Client: Which surface of the target does this nanobody cover? The target is N-alpha-acetyltransferase 40 from Rhizoctonia solani: MPKSQIPRNRKPRAARPKRKLHELEVLAEKANQLSADELREIFEEYLPPPKLEGVKQDEKRTWTFVDGPTLKSTPEFKDQVWTLFEANMRDIYIQANDPDIPWDPLQKRKELEHRKARLVLVQTPDSLEAFCSFRFEAEEDENGDMRFLVYIYEIQVAQACRGTGIFRRILTALEGMCAELGVQVIMLTCFKCNAQALPIYAHLGFKEVQGESGTSQEFWKPISESTA

The starting nanobody is: QVQLQESGGGLVQPGGSLRLSCAASGFTLSDYFTYWVRQAPEKGLEWVSTILRKTGTTYYKDSVKGRFTVSRDNAKNTLYLQMNSLKPEDAAQYYCARLDSGNPPTIYRGQGTQVTVSS

Computed backbone of the complex, before any changes:
Amino acid sequence: MPKSQIPRNRKPRAARPKRKLHELEVLAEKANQLSADELREIFEEYLPPPKLEGVKQDEKRTWTFVDGPTLKSTPEFKDQVWTLFEANMRDIYIQANDPDIPWDPLQKRKELEHRKARLVLVQTPDSLEAFCSFRFEAEEDENGDMRFLVYIYEIQVAQACRGTGIFRRILTALEGMCAELGVQVIMLTCFKCNAQALPIYAHLGFKEVQGESGTSQEFWKPISESTA
Amino acid sequence: QVQLQESGGGLVQPGGSLRLSCAASGFTLSDYFTYWVRQAPEKGLEWVSTILRKTGTTYYKDSVKGRFTVSRDNAKNTLYLQMNSLKPEDAAQYYCARLDSGNPPTIYRGQGTQVTVSS
């Protein structure tokens, strides 16, 4: 089970005026209009079962999909997400001391509550065991080629729930959902000081983005075509 | 070789119906992300409909919901778009498309088929 991963305080990129939408932007716009229930239904088709020893715990779980505005307006969910994020990541942010990605609770809360933020919450009646915050985006790469992508801003597992396979189950389901929606790549950023997490992303098939500097490393993983 | 060939367009009156077909060759349609888009001269490219490859769930642009139905016949390797209650704003060149994941991505489309709605 991977340890808590570094959430991403992604820097805004300058938007350029667009006269007409690229086809991949149209697909991203549609993905952003899907409801939480529609996303959950697709996600659940790809959610692998728990390991045998985890079946009873998994029966207690509710997999809840919300968007950023719903998170903002639902104090219990907002507080659970923040508590888990802070517990897992505050010391890592401070240790990284990245000039571009500081520990900034106000900015991180706005990121989690952003109108395009999508969250999967893995809950029991008494606790939040894990969450993933991601966004559907269409962005030009350095060559000007448009890409339809998912950016993972957070994927966090509570310490008591590590080793149960939640992280891999979330990623596997997210990848399947992405394939169904025509998403081409999943991206994320990890602090370099999180030395335990970095090899996990390579093991899971993520590749390093070349040219990254400073204290963080950006990763990408292509979405695989379906196999028969 | 990957080919997509759209057909079934034509001239209809407002309120009329057309059924578009997209015959795929060189690949199995249900193995890839496929969708319908349309292009009118002054509106640019618009996504119209998607059918998911595994689940067969369908999604539509809001302005066509309830009027258009996308479907896939895996035995004929063909994607369909049934268009009912056509309106002047539906007039466009219609394309079916296959989007390959990759870096850079590849989009395959056919020549398209023209839908004209006029009295």

Consultant: It covers helices bearing the target's Glu23, Leu24, Leu27 and Glu180, and loops bearing Gly182, Gln184 and Glu225. Numbering is sequential along each chain, without an antibody scheme. All structures here are computed models, and all binding effects are predicted from them rather than measured. Each trial is compared with the parent, the best design so far.

Client: What does phenylalanine 33 to tyrosine do in CDR1?

Consultant: Predicted binding is weaker. Phe33 rests against the target's Leu27, Glu180, Leu181 and Gly182. That largely nonpolar patch may suit a hydroxyl poorly, though the variant cannot be placed reliably.

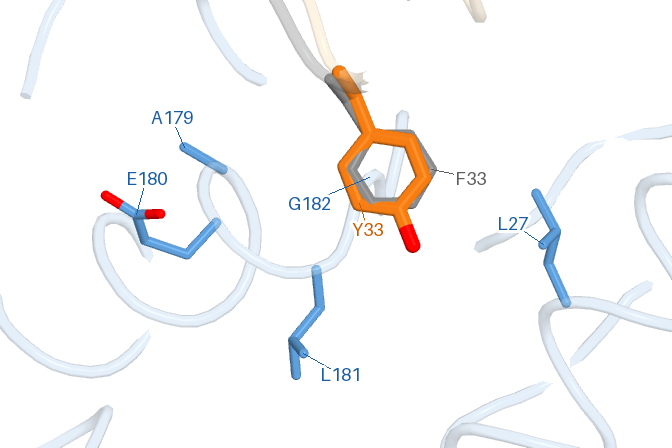
Phenylalanine 33 to tyrosine near target Leu27 and Leu181, with the old side chain gray, the new orange and target residues blue. In every panel, a dashed line is a polar contact in that particular model; a bond that most other predictions lack is treated as absent in the text.

Client: And aspartate 100 to serine with serine 101 to glycine, in CDR3?

Consultant: The pair is predicted to bind more tightly and becomes the parent. Removing Asp100 plausibly relieves repulsion from the target's Glu225, although Gly101 gives up hydrogen bonds to target Ile223 and Glu225. Among other shifts, binder Thr55 gains hydrogen bonds to target Glu180. Neither edit can take sole credit.

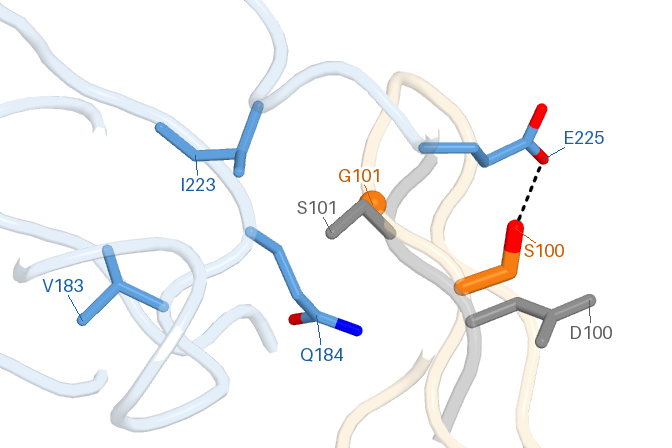
Aspartate 100 to serine and serine 101 to glycine, near target Gln184, Ile223 and Glu225.

Client: What about tyrosine 35 to asparagine in CDR1, with leucine 52 to phenylalanine in CDR2?

Consultant: Predicted affinity decreases sharply. Tyr35 hydrogen-bonds to the target's Glu23 and touches its Leu27, while Leu52 meets target Glu180 and Leu181. Asparagine may fall short and phenylalanine may crowd, but no dependable arrangement emerges.

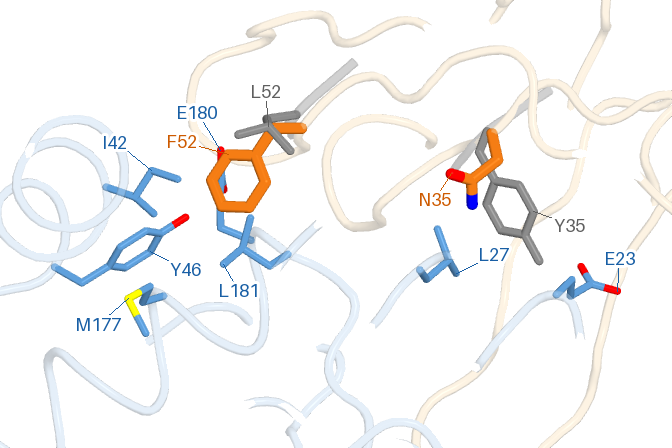
Tyrosine 35 to asparagine and leucine 52 to phenylalanine, overlaid on the parent's pose near target Glu23 and Leu181.

Client: How does threonine 57 to lysine fare with asparagine 103 to aspartate?

Consultant: The calculation favors this trial, and both edits carry forward. In CDR2, Lys57 forms a salt bridge with target Glu41, where threonine has no lasting contact. In CDR3, residue 103 lies against target Trp220 either way. The new charge pair may help, but its effect is not isolated.

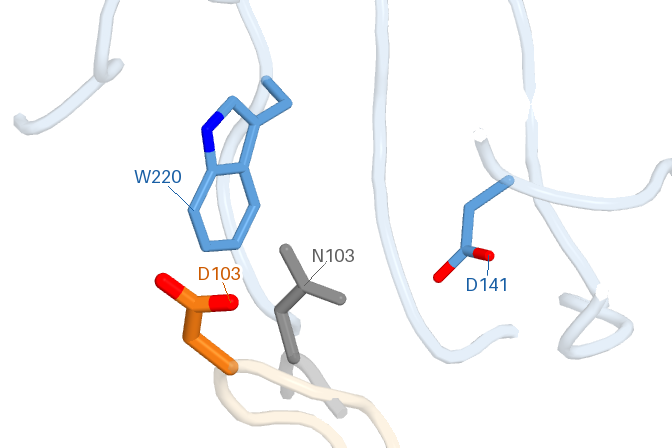
Asparagine 103 to aspartate, near target Asp141 and Trp220.

Client: And phenylalanine 33 to lysine with leucine 52 to tyrosine?

Consultant: They come out far behind in the prediction, with no trustworthy placement. Both original side chains touch the target's Leu181, where a charge and a larger polar ring probably disrupt hydrophobic packing.

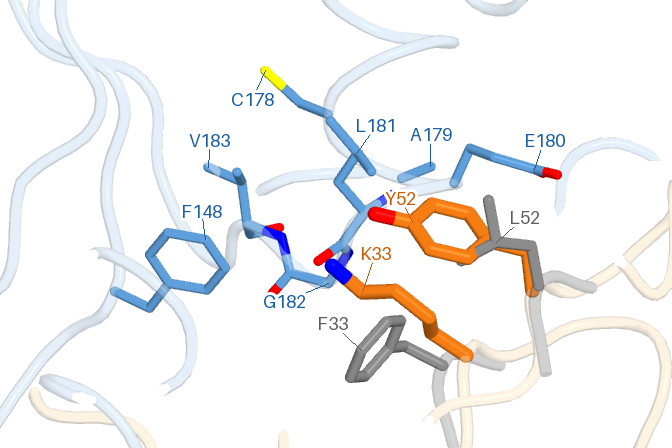
Phenylalanine 33 to lysine and leucine 52 to tyrosine, overlaid on the parent's pose near target Glu180 and Leu181.

Client: What happens with leucine 99 to aspartate in CDR3?

Consultant: Predicted binding is much weaker. Leu99 covers the target's Leu24 and Gly182. The variant's position is uncertain, but stripping water from a carboxylate beside those uncharged residues is probably costly.

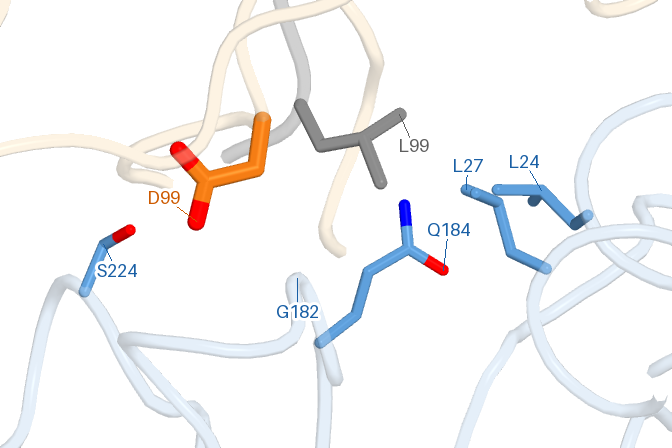
Leucine 99 to aspartate, near target Leu24 and Gly182.

Client: What of tyrosine 32 to arginine in CDR1, with glycine 101 to proline?

Consultant: The calculation strongly disfavors them. Tyr32 leans on the target's Glu225, which Gly101 only grazes. Arginine could complement that acid, yet the variant finds no clear fit. Losing the ring or stiffening CDR3 could be responsible.

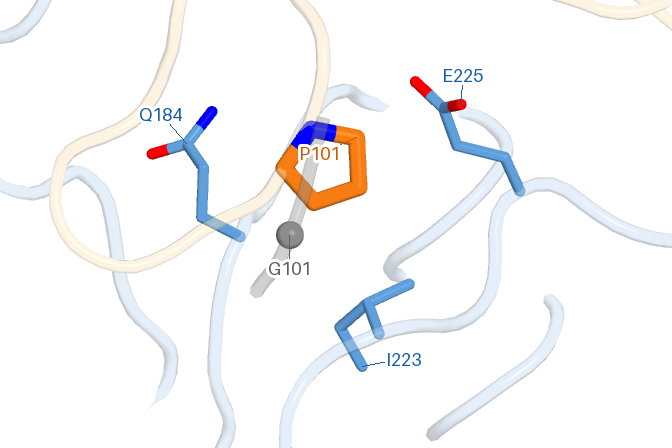
Glycine 101 to proline, near target Gln184, Ile223 and Glu225.

Client: And arginine 53 to alanine with tyrosine 59 to valine, in CDR2?

Consultant: Predicted affinity decreases greatly. Arg53 touches target Ala179 and hydrogen-bonds to target Thr227, while Tyr59 meets target Leu34. Shorter side chains presumably cannot reach, although the new contacts remain unresolved.

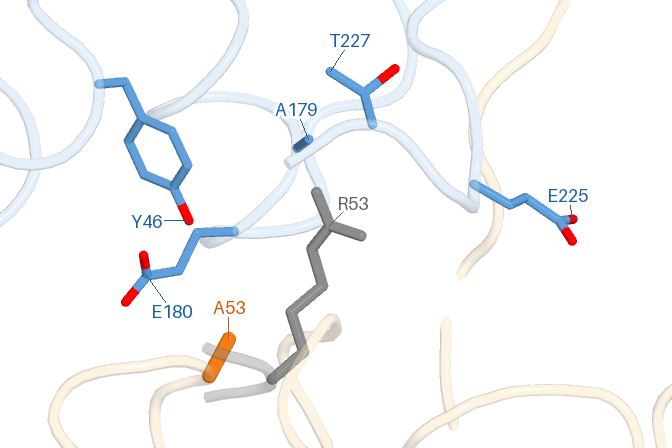
Arginine 53 to alanine, near target Ala179, Glu180 and Thr227.

Client: How about lysine 57 to arginine?

Consultant: It is predicted to bind far more weakly. The salt bridge to target Glu41 survives, while binder Lys54 loses a hydrogen bond to the backbone of target Glu45. That hardly explains so large an effect.

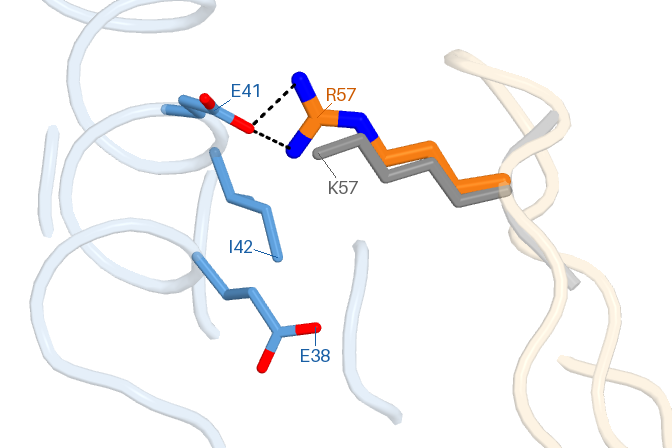
Lysine 57 to arginine, near target Glu38, Glu41 and Ile42.

Client: And glycine 101 to glutamine with isoleucine 107 to histidine, in CDR3?

Consultant: This trial falls far behind in the prediction. Gln101 adds hydrogen bonds to the target backbone at Ala179 and Val183, but His107 only skims target Leu24, where isoleucine sits snugly. Lost packing or loop strain may outweigh the new bonds.

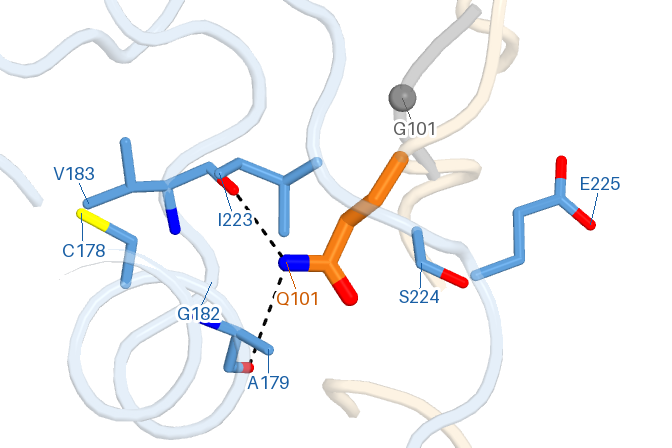
Glycine 101 to glutamine, near target Ala179, Val183 and Glu225.

Client: What does threonine 106 to glycine do in CDR3?

Consultant: Predicted affinity increases, making this the parent. Both residues merely brush the target's Gln184, so that contact offers no explanation. Glycine may let the loop settle more comfortably.

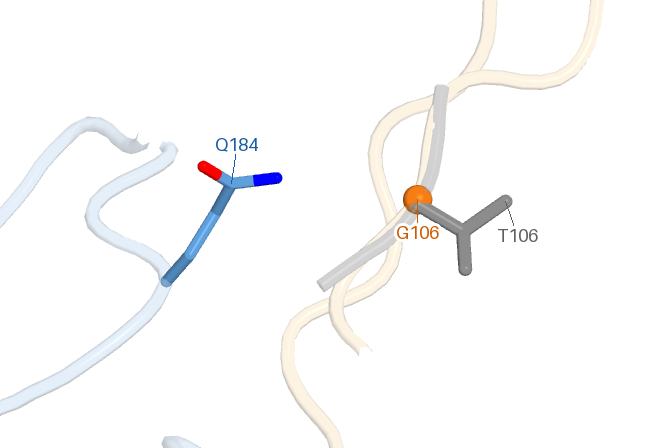
Threonine 106 to glycine, near target Gln184.

Client: And lysine 57 to isoleucine with isoleucine 107 to valine?

Consultant: The pair is predicted to bind more weakly. Lys57 only grazes the target in this parent, as does its replacement, but a positive charge disappears near target Glu38. The shorter Val107 loosens contact with target Glu23 and Leu24. Either loss could matter.

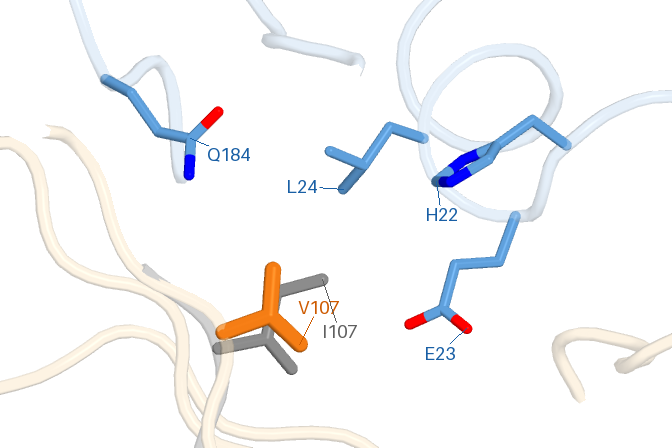
Isoleucine 107 to valine, near target Glu23 and Leu24.

Client: What about arginine 53 to proline with glycine 101 to asparagine?

Consultant: They are disfavored by the calculation. Pro53 touches target Glu180 but lacks arginine's salt bridge to it and hydrogen bond to target Ser226. Asn101 lies closer against target Ile223, apparently without compensating.

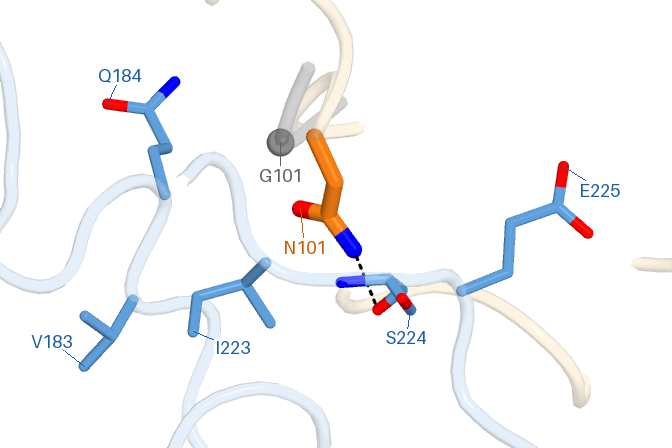
Glycine 101 to asparagine, near target Gln184, Ile223 and Glu225.

Client: And glycine 102 to aspartate with aspartate 103 to serine?

Consultant: Predicted binding is far weaker. In this parent, Asp103 forms a salt bridge with the target's Lys207 and rests on its Trp220. Neither new residue holds a steady contact, suggesting that the acid's exact position matters.

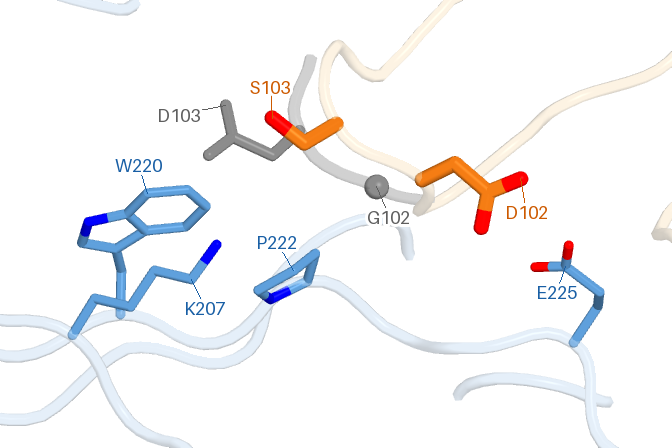
Glycine 102 to aspartate and aspartate 103 to serine, near target Lys207 and Trp220.

Client: How does glycine 101 to leucine fare?

Consultant: Predicted affinity decreases steeply. Leu101 presses against the target's Gly182, Gln184, Ile223 and Glu225, where glycine makes little contact, but binder Asp103 loses target Lys207 and Trp220. Added bulk seems to displace a more valuable part of CDR3.

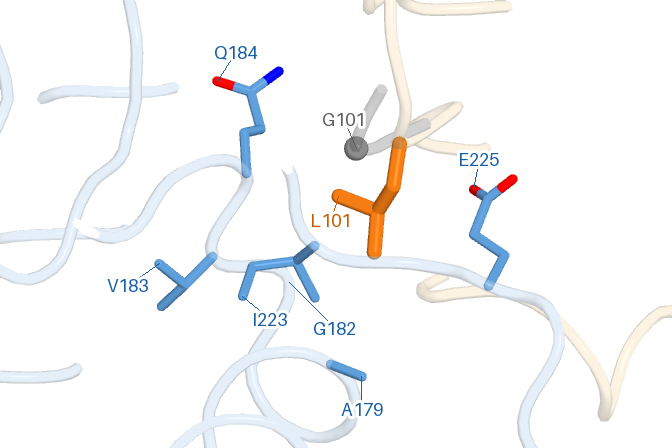
Glycine 101 to leucine, near target Gly182, Gln184, Ile223 and Glu225.

Client: What of tyrosine 35 to lysine with glycine 56 to asparagine?

Consultant: They are heavily disfavored by the calculation, with no reliable geometry. Lysine's charge might suit target Glu23, but Tyr35's ring and hydroxyl are lost. In CDR2, Gly56 skirts target Glu180 and may have little room to grow.

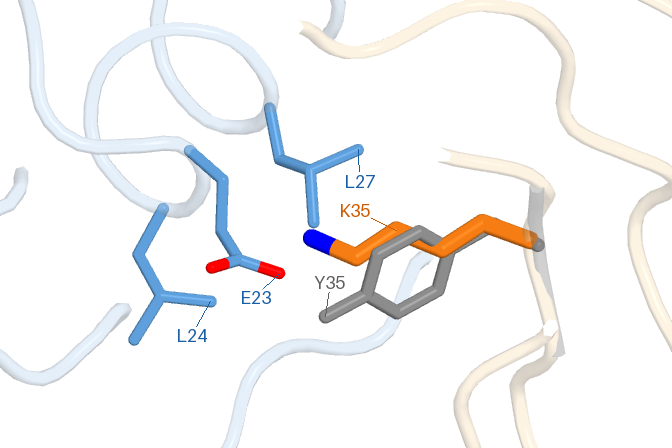
Tyrosine 35 to lysine, overlaid on the parent's pose near target Glu23, Leu24 and Leu27.

Client: And tyrosine 32 to histidine with glycine 101 to tyrosine?

Consultant: This variant is predicted to bind much more weakly. His32 keeps the contact with target Glu225, and Tyr101 adds packing against target Gln184, Ile223 and Glu225. The contacts leave the drop unexplained, though bulk at 101 is again suspect.

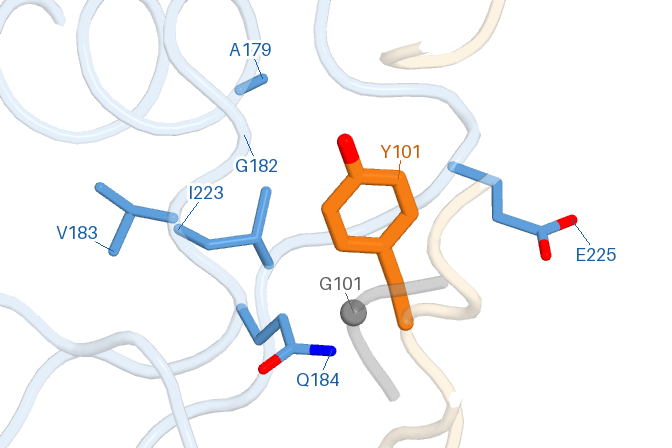
Glycine 101 to tyrosine, near target Gln184, Ile223 and Glu225.

Client: Which design leads overall?

Consultant: The one carrying Lys57, Ser100, Gly101, Asp103 and Gly106. Its interface is modelled confidently, and its predicted binding is far stronger than the starting design's. Its sequence is: QVQLQESGGGLVQPGGSLRLSCAASGFTLSDYFTYWVRQAPEKGLEWVSTILRKTGKTYYKDSVKGRFTVSRDNAKNTLYLQMNSLKPEDAAQYYCARLSGGDPPGIYRGQGTQVTVSS

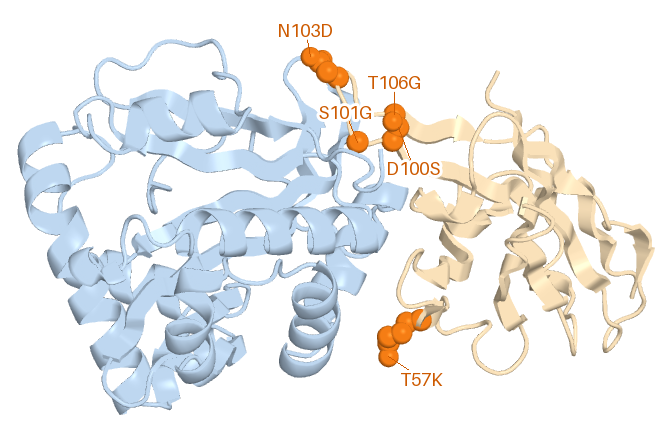
The final complex, with the target pale blue, the binder pale orange and side chains differing from the start as orange spheres.

Client: What does this target want from a binder?

Consultant: The predictions favor nonpolar Phe33 and Leu99 against the target's leucines and Gly182. Paired edits suggest, less firmly, keeping hydrophobic Leu52 and Ile107, and matching binder Tyr35, Arg53 and Asp103 to target Glu23, Glu180 and Lys207, respectively. The calculation also prefers lysine over arginine at binder position 57, glycine at 101 and 106, and probably a neutral residue at 100. It disfavors added polarity in the hydrophobic patch and bulk at 101, even when that bulk makes new contacts.